Engineer: Which target is this, and what are we starting from?

Analyst: The target is an excisionase family DNA binding protein from Streptomycetaceae; the binder is an antibody Fv, with a heavy chain (HC) and a light chain (LC). Structures and outcomes alike are computed estimates, and only experiments could confirm them.

Target sequence: MSVMSHHGAEAAAPVLYRVTEATTVLRLSRTVIYELIRAGRLRTVTEGRTRLVPASAIADYVALLEREAGAGR
Starting design: VH: EVQLVESGGGLVQPGGSLRLSCAASGFSISNSDMHWVRQAPGKGLEWVASIDTENGQTSYADSVKGRFTISADTSKNTAYLQMNSLRAEDTAVYYCARDEFNDIDGGITVILMNYWGQGTLVTVSS VL: DIQMTQSPSSLSASVGDRVTITCRASQSVLSIVAWYQQKPGKAPKLLIYSASRLQSGVPSRFSGSRSGTDFTLTISSLQPEDFATYYCQQAFNGHTFGQGTKVEIK

The predicted pose of the binder on its target:
Amino acid sequence: MSVMSHHGAEAAAPVLYRVTEATTVLRLSRTVIYELIRAGRLRTVTEGRTRLVPASAIADYVALLEREAGAGR
Amino acid sequence: EVQLVESGGGLVQPGGSLRLSCAASGFSISNSDMHWVRQAPGKGLEWVASIDTENGQTSYADSVKGRFTISADTSKNTAYLQMNSLRAEDTAVYYCARDEFNDIDGGITVILMNYWGQGTLVTVSS
Amino acid sequence: DIQMTQSPSSLSASVGDRVTITCRASQSVLSIVAWYQQKPGKAPKLLIYSASRLQSGVPSRFSGSRSGTDFTLTISSLQPEDFATYYCQQAFNGHTFGQGTKVEIK
């Protein structure tokens, strides 16, 4: 009995992004991304020598911007 | 050591085109964002365009959008500015500049436009 | 567009004076501001990045600070070689330079 493959399953979005990938996702320059990291506004993790931006950190940053816009702008 | 050399400037009629080059040495442009900044005679600095040489993302000043195209060729370690539909107000010295990014254990260094070329003059005149 | 309003447009000072140049951003740019020195016929030279960080090789008499959207370049003791024009720049959204401040040594 053979079972048909389900290769049509949609690929999940990355759970970790390199900084250069985060620039594309957030539409921000590398300068801005690194300054956000330095300021603690965008969380990162390290694997070996590679800095990575978790998808959850991107979501939290967007939520932070939404809260700030609602709070006084 | 680190050096940027612009070339391709000259005299051109309004509506004409020029292509500027920025040849880099002493570092790889693949590790930097590259920029074009211009300065009209007797005036201040004006940003023109930027490119992330790793992912190809570009940005432009409103004054040049649709007329100028920034590009980079990492195999030649060179950035370019294609300038079309030139106008008298585009007359300026055009500088290229690069950012430095270091992401080394325990620290991030982001240094904006820490190296500049000496510029190339573009004159748009009848 | 984010505007960078730089003041004064020019100033004249004596060797040894404390000089202060300001830039105001039209909206928040975080600390993503740099300061440049330009001497006649030369390319700009980076002095300060990230609002307050001194570039390597720049004398310690130069400093930068931020208060909200106001940014300040200070020269603690002006030297003859500091005759130049100074520019601020934001890089938060695109890039915008201030109009420049010409510093003349009296």

Numbering runs sequentially along each chain as shown. Binder residues carry HC or LC; residues without a label belong to the target.

Engineer: How does the starting design sit?

Analyst: It is modelled mainly on the helical stretch from Thr20 to Arg38, plus Arg51 on a strand. HC Asp33, Asp52 and Glu54 form salt bridges with Arg30, and HC Asp103 does so with Arg51. HC Phe101, Ile108 and Val110 pack around Tyr34. On the light chain, Ile32 packs on Val32 and Glu35, Phe92 packs on Val32, and Ser50 hydrogen-bonds to Glu35 and Arg38.

Engineer: The first candidate is HC Q57R/V110P with LC H95N, touching CDR-H2, CDR-H3 and CDR-L3. What is its expected binding relative to the incumbent?

Analyst: Likely impaired, by prediction, so the starting design stays. HC Gln57 only grazes the target; Arg57 packs on Arg27 and hydrogen-bonds to its backbone. That places two positive side chains together, a plausible cost. HC Pro110 keeps Val110's packing on Thr31 and Tyr34, and LC position 95 has no steady contact either way. HC Asp103 loses its packing on Tyr34 and Arg51. The three changes can't be separated.

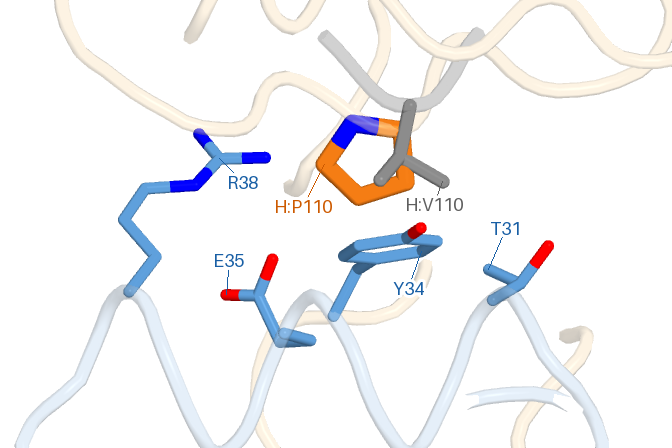
HC V110P, with the old side chain in gray, the new one in orange and target residues Thr31, Tyr34, Glu35 and Arg38 in blue. The close-ups each come from a single predicted structure, whose polar contacts are dashed; the description keeps to bonds found in a majority of the models.

Engineer: Next, HC S30D/N31R/D52I, in CDR-H1 and CDR-H2. Is predicted binding higher or lower?

Analyst: Neither; it is predicted to be essentially the same, and the incumbent stays. HC Asp52 gives up its salt bridge with Arg30, while Ile52 packs on Thr23 and Arg30. HC Asp30 and Arg31 add no firm contact. HC Asp33 and Glu54 are still there to answer Arg30's charge, which may be why losing one acid is tolerated here.

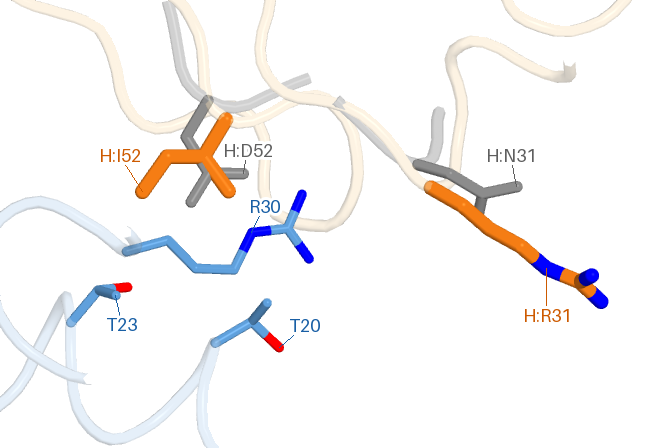
HC D52I and N31R, shown with Thr20, Thr23 and Arg30 of the target.

Engineer: Does HC L112Y with LC L30A, in CDR-H3 and CDR-L1, favour binding?

Analyst: It is predicted to disfavour it, so the incumbent is unchanged. HC Leu112 makes only a slight contact with Thr31, whereas Tyr112 packs on Thr31 and Glu35 and hydrogen-bonds to Glu35. LC Ala30 loses Leu30's light touch on Leu36. The visible contacts mostly increase, so they don't explain the decline.

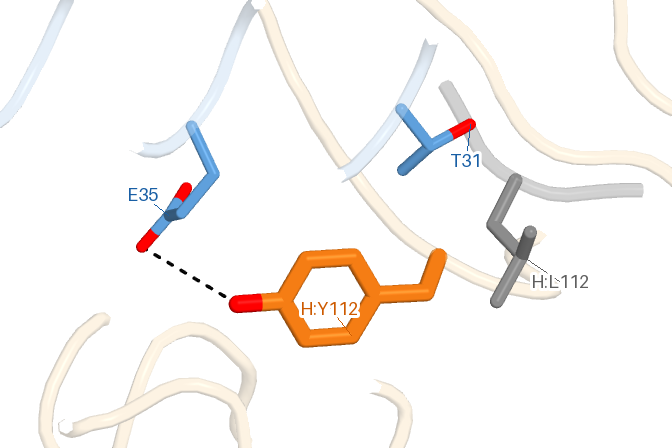
HC L112Y beside target residues Thr31 and Glu35.

Engineer: If HC D33Q/I108V/T109V is tried, one change in CDR-H1 and two in CDR-H3, what is the anticipated outcome?

Analyst: An improvement, by prediction, and this candidate becomes the incumbent. HC Asp33 loses its salt bridge with Arg30; Gln33 hydrogen-bonds to Thr31 instead. HC Val108 keeps Ile108's packing on Tyr34, Ile37 and Arg51 and adds Arg38. HC Val109, like Thr109, makes only slight contact. Arg30 still has HC Asp52 and Glu54, so the third acid may have been dispensable. Which change brings the gain is unresolved.

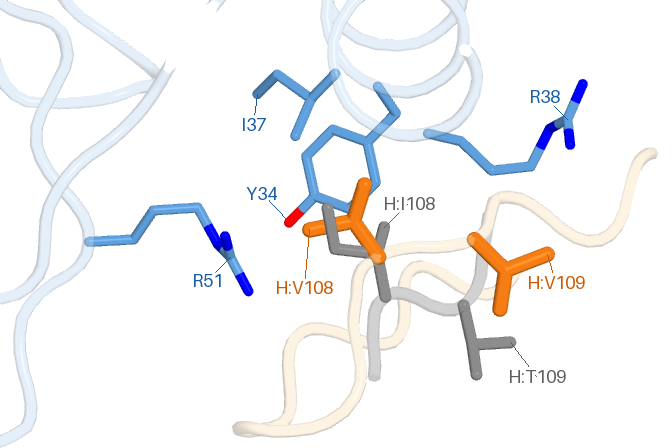
HC I108V and T109V, drawn with Tyr34, Ile37, Arg38 and Arg51 of the target.

Engineer: Is HC E54W/Q57L/D103Q, spanning CDR-H2 and CDR-H3, a better binder than the new incumbent?

Analyst: No, it is predicted to be a much poorer one, and it is not carried forward. HC Trp54 still packs on Thr20 and Arg30 but cannot form Glu54's salt bridge. HC Gln103 loses both the packing and the salt bridge that Asp103 has with Arg51. HC Leu57 drops Gln57's light contacts. Losing two acids that face arginines is the likeliest reason, though their shares can't be split.

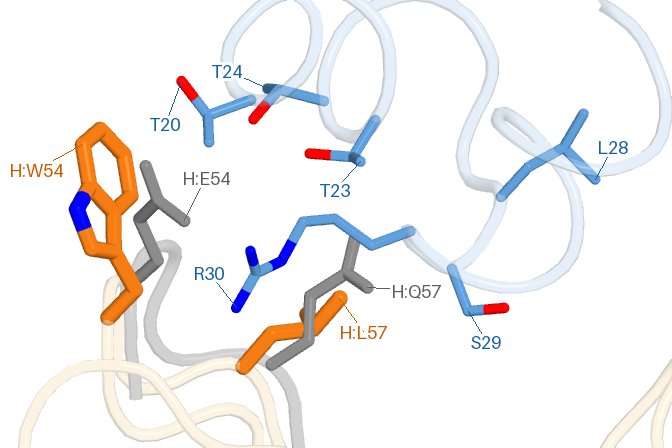
HC E54W and Q57L near target residues Thr20, Thr23, Thr24, Leu28, Ser29 and Arg30.

Engineer: What is the expected outcome for HC Q33L/D103S, in CDR-H1 and CDR-H3?

Analyst: Likely impaired relative to the incumbent, which stays. HC Gln33's hydrogen bond to Thr31 goes, since leucine's side chain cannot make one, and Leu33 gains only slight contact. HC Ser103 has no steady contact where Asp103 had packed on and salt-bridged Arg51. HC Phe101 also loses Thr31, and Val108 loses Ile37 and Arg38. Either change could be responsible.

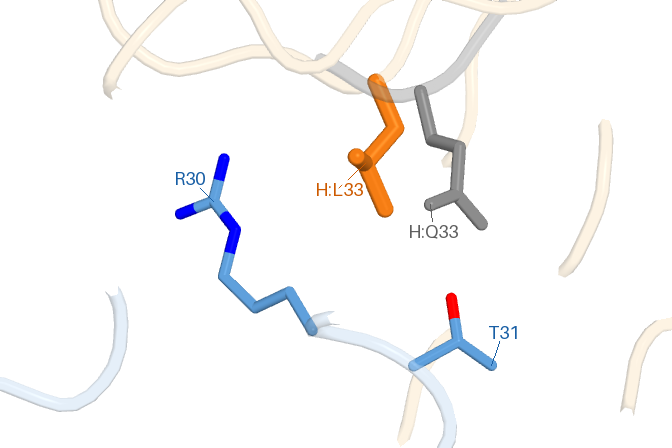
HC Q33L with Arg30 and Thr31 of the target.

Engineer: With HC N102F/D103G and LC L30G, in CDR-H3 and CDR-L1, is predicted binding higher or lower?

Analyst: Lower, by a large margin, so the incumbent holds. HC Gly103 has no side chain to replace Asp103's salt bridge with Arg51. HC Phe102 finds no steady contact, despite its size, and LC Gly30 loses Leu30's packing on Glu35. The lost charge pairing is a likely contributor, but the candidate combines three changes.

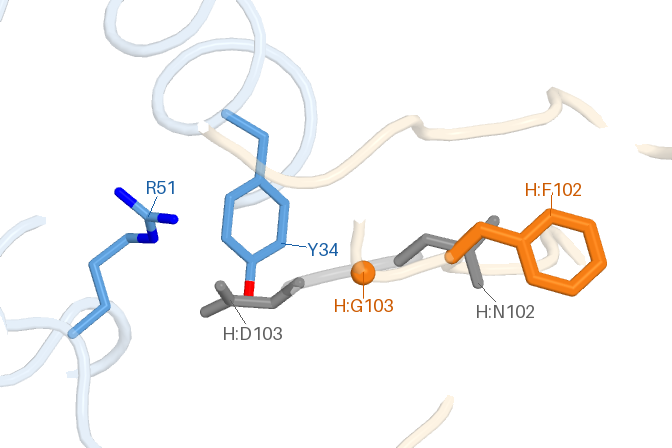
HC D103G and N102F, drawn with target residues Tyr34 and Arg51.

Engineer: Does HC N55L/Q57N/D99N, two changes in CDR-H2 and one in CDR-H3, favour binding?

Analyst: It is predicted to disfavour it, and the incumbent remains. HC Asn55 trades its hydrogen bond to Thr23 for Leu55's packing on Thr20 and Thr23. A greasy side chain against two threonines may be a poor exchange. HC Asn57 loses Gln57's light contacts, while Asn99 touches Thr31 as slightly as Asp99 did. HC Glu54 no longer packs on Thr20. No single change can be blamed.

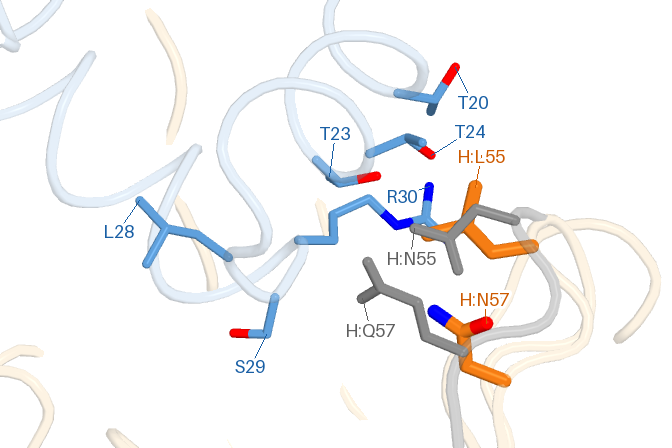
HC N55L and Q57N around Thr20, Thr23, Thr24, Leu28, Ser29 and Arg30 of the target.

Engineer: On the light chain, if I32F/A91T is tried, in CDR-L1 and CDR-L3, what is anticipated?

Analyst: A large decline, by prediction, so nothing is carried forward. LC Phe32 keeps Ile32's packing on Val32 and Glu35 and adds Leu36. LC Thr91 makes only slight contact with Val32, as Ala91 did with Thr31 and Val32. Elsewhere, HC Gln33 loses its hydrogen bond to Thr31, and HC Val108 loses Ile37. The bulkier phenylalanine may disturb the fit, but the contacts don't prove it.

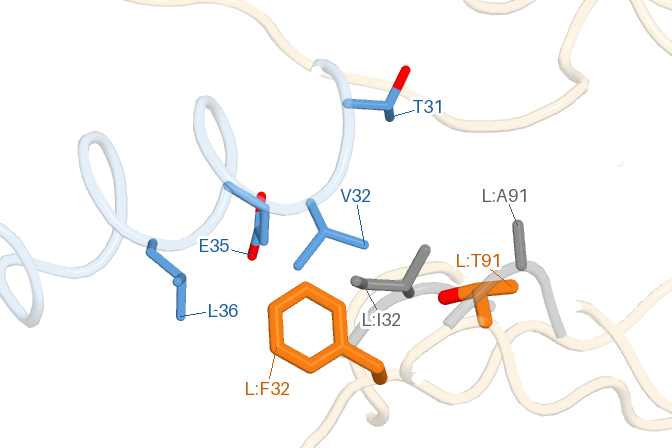
LC I32F and A91T, with target residues Thr31, Val32, Glu35 and Leu36.

Engineer: Is HC D52K/F101Y with LC F92L, across CDR-H2, CDR-H3 and CDR-L3, a better binder than the incumbent?

Analyst: No, it is predicted to be far poorer, and the incumbent stays. In the incumbent, HC Asp52 salt-bridges Arg30, HC Phe101 packs on Arg30, Thr31 and Tyr34, and LC Phe92 packs on Val32. For this candidate the model settles on no reliable placement, so its new contacts can't be read. Lysine at HC 52 would set positive charge against Arg30, a likely problem, but the other two changes remain possible causes.

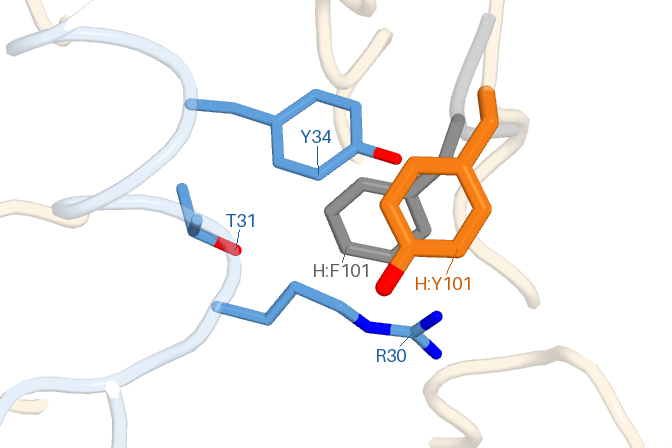
HC F101Y laid onto the earlier design's pose, with Arg30, Thr31 and Tyr34 of the target.

Engineer: What is the expected outcome for HC D103S/V110Y, both in CDR-H3?

Analyst: Likely comparable to the incumbent, by prediction, so the incumbent is kept. HC Asp103's salt bridge with Arg51 becomes a hydrogen bond from Ser103. HC Tyr110 keeps Val110's packing on Thr31 and Tyr34, then adds packing and a hydrogen bond to Glu35. Those new polar contacts may offset the lost charge pairing.

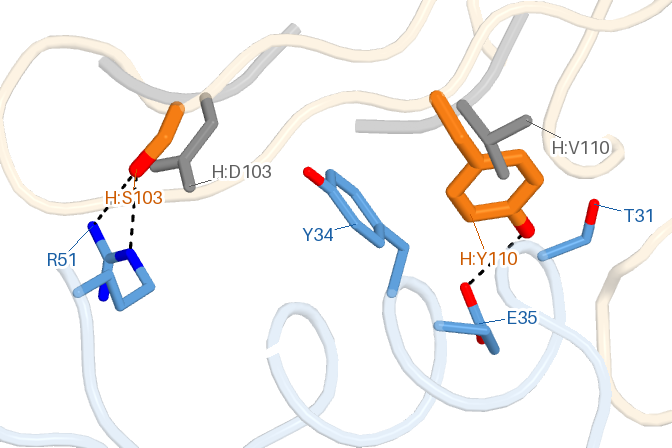
HC V110Y and D103S, shown with target residues Thr31, Tyr34, Glu35 and Arg51.

Engineer: And HC Q33T/I104F/V110L, in CDR-H1 and CDR-H3: higher or lower predicted binding?

Analyst: Much lower, and the incumbent stands. HC Thr33 loses Gln33's hydrogen bond to Thr31 and only brushes Arg30. HC Phe104 has no steady contact, and Leu110 packs on the same Thr31 and Tyr34 as Val110. HC Glu54 and Phe101 both lose packing on Arg30. Threonine may be too short to replace glutamine, but three changes came together.

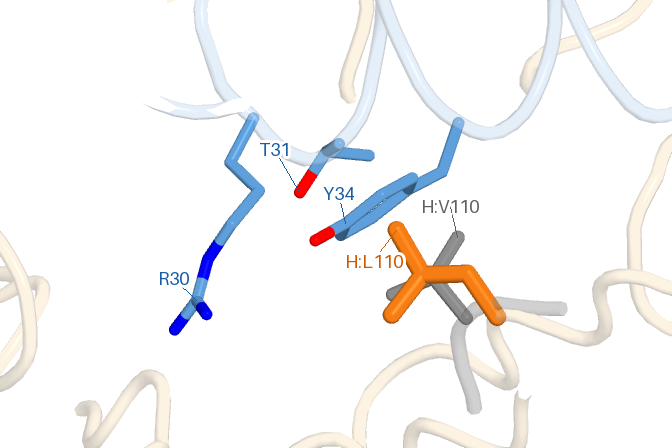
HC V110L near Arg30, Thr31 and Tyr34 of the target.

Engineer: Does LC A91I/F92I, a neighbouring pair in CDR-L3, favour binding?

Analyst: It is predicted to disfavour it strongly, so it is not carried forward. LC Ile91 gains packing on Thr31 and Val32, but Ile92 only grazes Val32, where Phe92 packed firmly. HC Gln33 loses its hydrogen bond to Thr31 as well. Losing the flat aromatic ring against Val32 is a plausible reason, although A91I is not isolated from it.

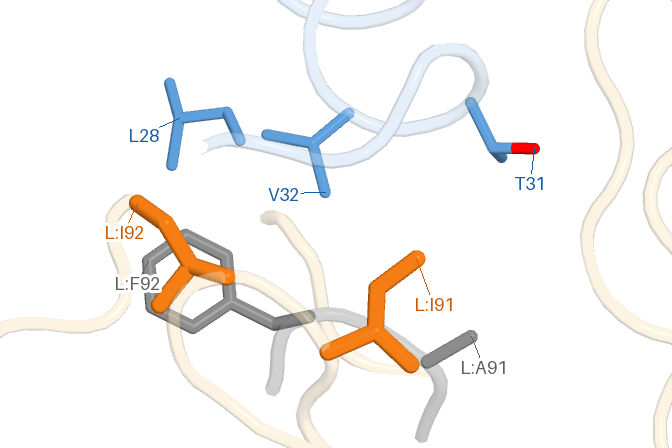
LC A91I and F92I beside target residues Leu28, Thr31 and Val32.

Engineer: If HC G106I is combined with LC S50I/F92Y, covering CDR-H3, CDR-L2 and CDR-L3, what is anticipated?

Analyst: An improvement, by prediction, and this becomes the incumbent. LC Ser50 only touches Glu35 lightly, while Ile50 packs on Arg38. LC Tyr92 keeps Phe92's packing on Val32. HC Ile106, like Gly106, has no steady contact. The larger side chain at LC 50 may add useful surface, but the gain belongs to the set.

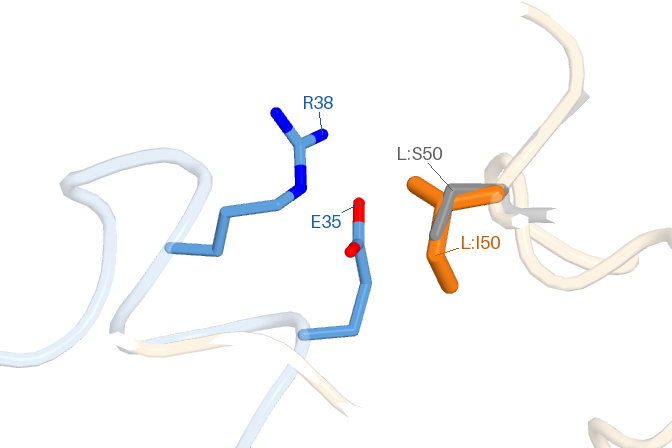
LC S50I with Glu35 and Arg38 of the target.

Engineer: Against that incumbent, is HC N31Q/D52Q with LC Y92V, in CDR-H1, CDR-H2 and CDR-L3, a better binder?

Analyst: No, it is predicted to be far poorer, so the incumbent stays. HC Gln52 packs on Arg30 but has no charge for Asp52's salt bridge. HC Asn31's side-chain hydrogen bond to Arg30 gives way to one from Gln31's backbone. LC Val92 only skims Val32 and Ser29, losing Tyr92's packing. Lost charge and lost aromatic surface are both plausible causes.

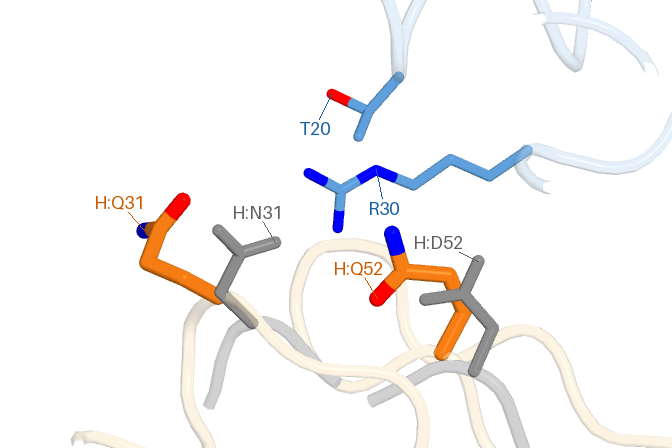
HC D52Q and N31Q, drawn with target residues Thr20 and Arg30.

Engineer: What is the expected outcome for HC I104S/N114P, both in CDR-H3?

Analyst: Likely improved relative to the incumbent, by prediction, so it is carried forward. HC Ile104 has no steady contact; Ser104 hydrogen-bonds to Arg51 through its backbone. HC position 114 touches nothing before or after. HC Val108 regains Arg38 and Val110 regains Tyr34, while LC Leu30 loses Glu35. Serine may suit this polar spot better than isoleucine, but the contacts don't settle which change matters.

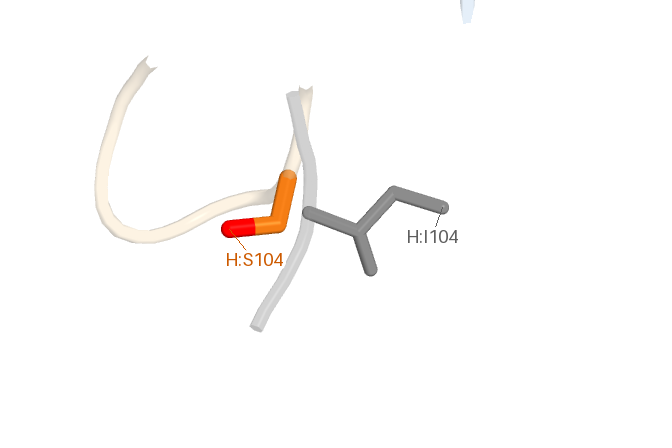
HC I104S, where no target residue is close enough to be drawn.

Engineer: Which design is the overall best, then?

Analyst: This last incumbent, predicted to bind far better than the starting design. It carries HC D33Q/I104S/G106I/I108V/T109V/N114P and LC S50I/F92Y.

Final design: VH: EVQLVESGGGLVQPGGSLRLSCAASGFSISNSQMHWVRQAPGKGLEWVASIDTENGQTSYADSVKGRFTISADTSKNTAYLQMNSLRAEDTAVYYCARDEFNDSDIGVVVILMPYWGQGTLVTVSS VL: DIQMTQSPSSLSASVGDRVTITCRASQSVLSIVAWYQQKPGKAPKLLIYIASRLQSGVPSRFSGSRSGTDFTLTISSLQPEDFATYYCQQAYNGHTFGQGTKVEIK

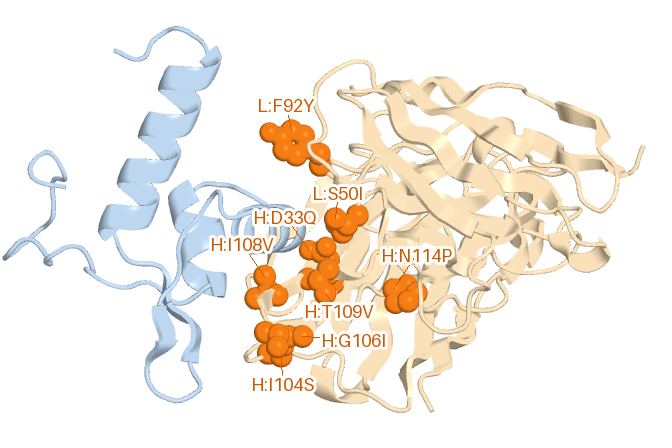
The whole final complex, target in pale blue and binder in pale orange, with the side chains that differ from the start as orange spheres.

Engineer: What does this target want from a binder?

Analyst: The predictions favor acids facing its arginines. HC Asp52 and Glu54 pair with Arg30. Isoleucine at HC 52 is tolerated while HC Asp33 is present; after D33Q, the candidates with lysine or glutamine there fare far worse. HC Asp103 suits Arg51, though serine holds level when paired with V110Y.

At HC 33, glutamine reaching Thr31 is favored; candidates with leucine or threonine decline. At HC 55, asparagine bonding to Thr23 looks safer than leucine. HC Phe101 and small, greasy Val108 and Val110 cover the surface around Tyr34, with tyrosine at 110 also possible.

On the light chain, the predictions favor an aromatic at 92 against Val32: phenylalanine or tyrosine, not leucine, isoleucine or valine. Ile32 is best left alone, and isoleucine at 50 suits Glu35 and Arg38.

What to avoid is positive charge near Arg30, loss of several acids at once, and trusting added contacts alone, as HC L112Y and LC I32F both gain contacts in candidates that decline. Most changes came in groups, so these remain leanings rather than rules.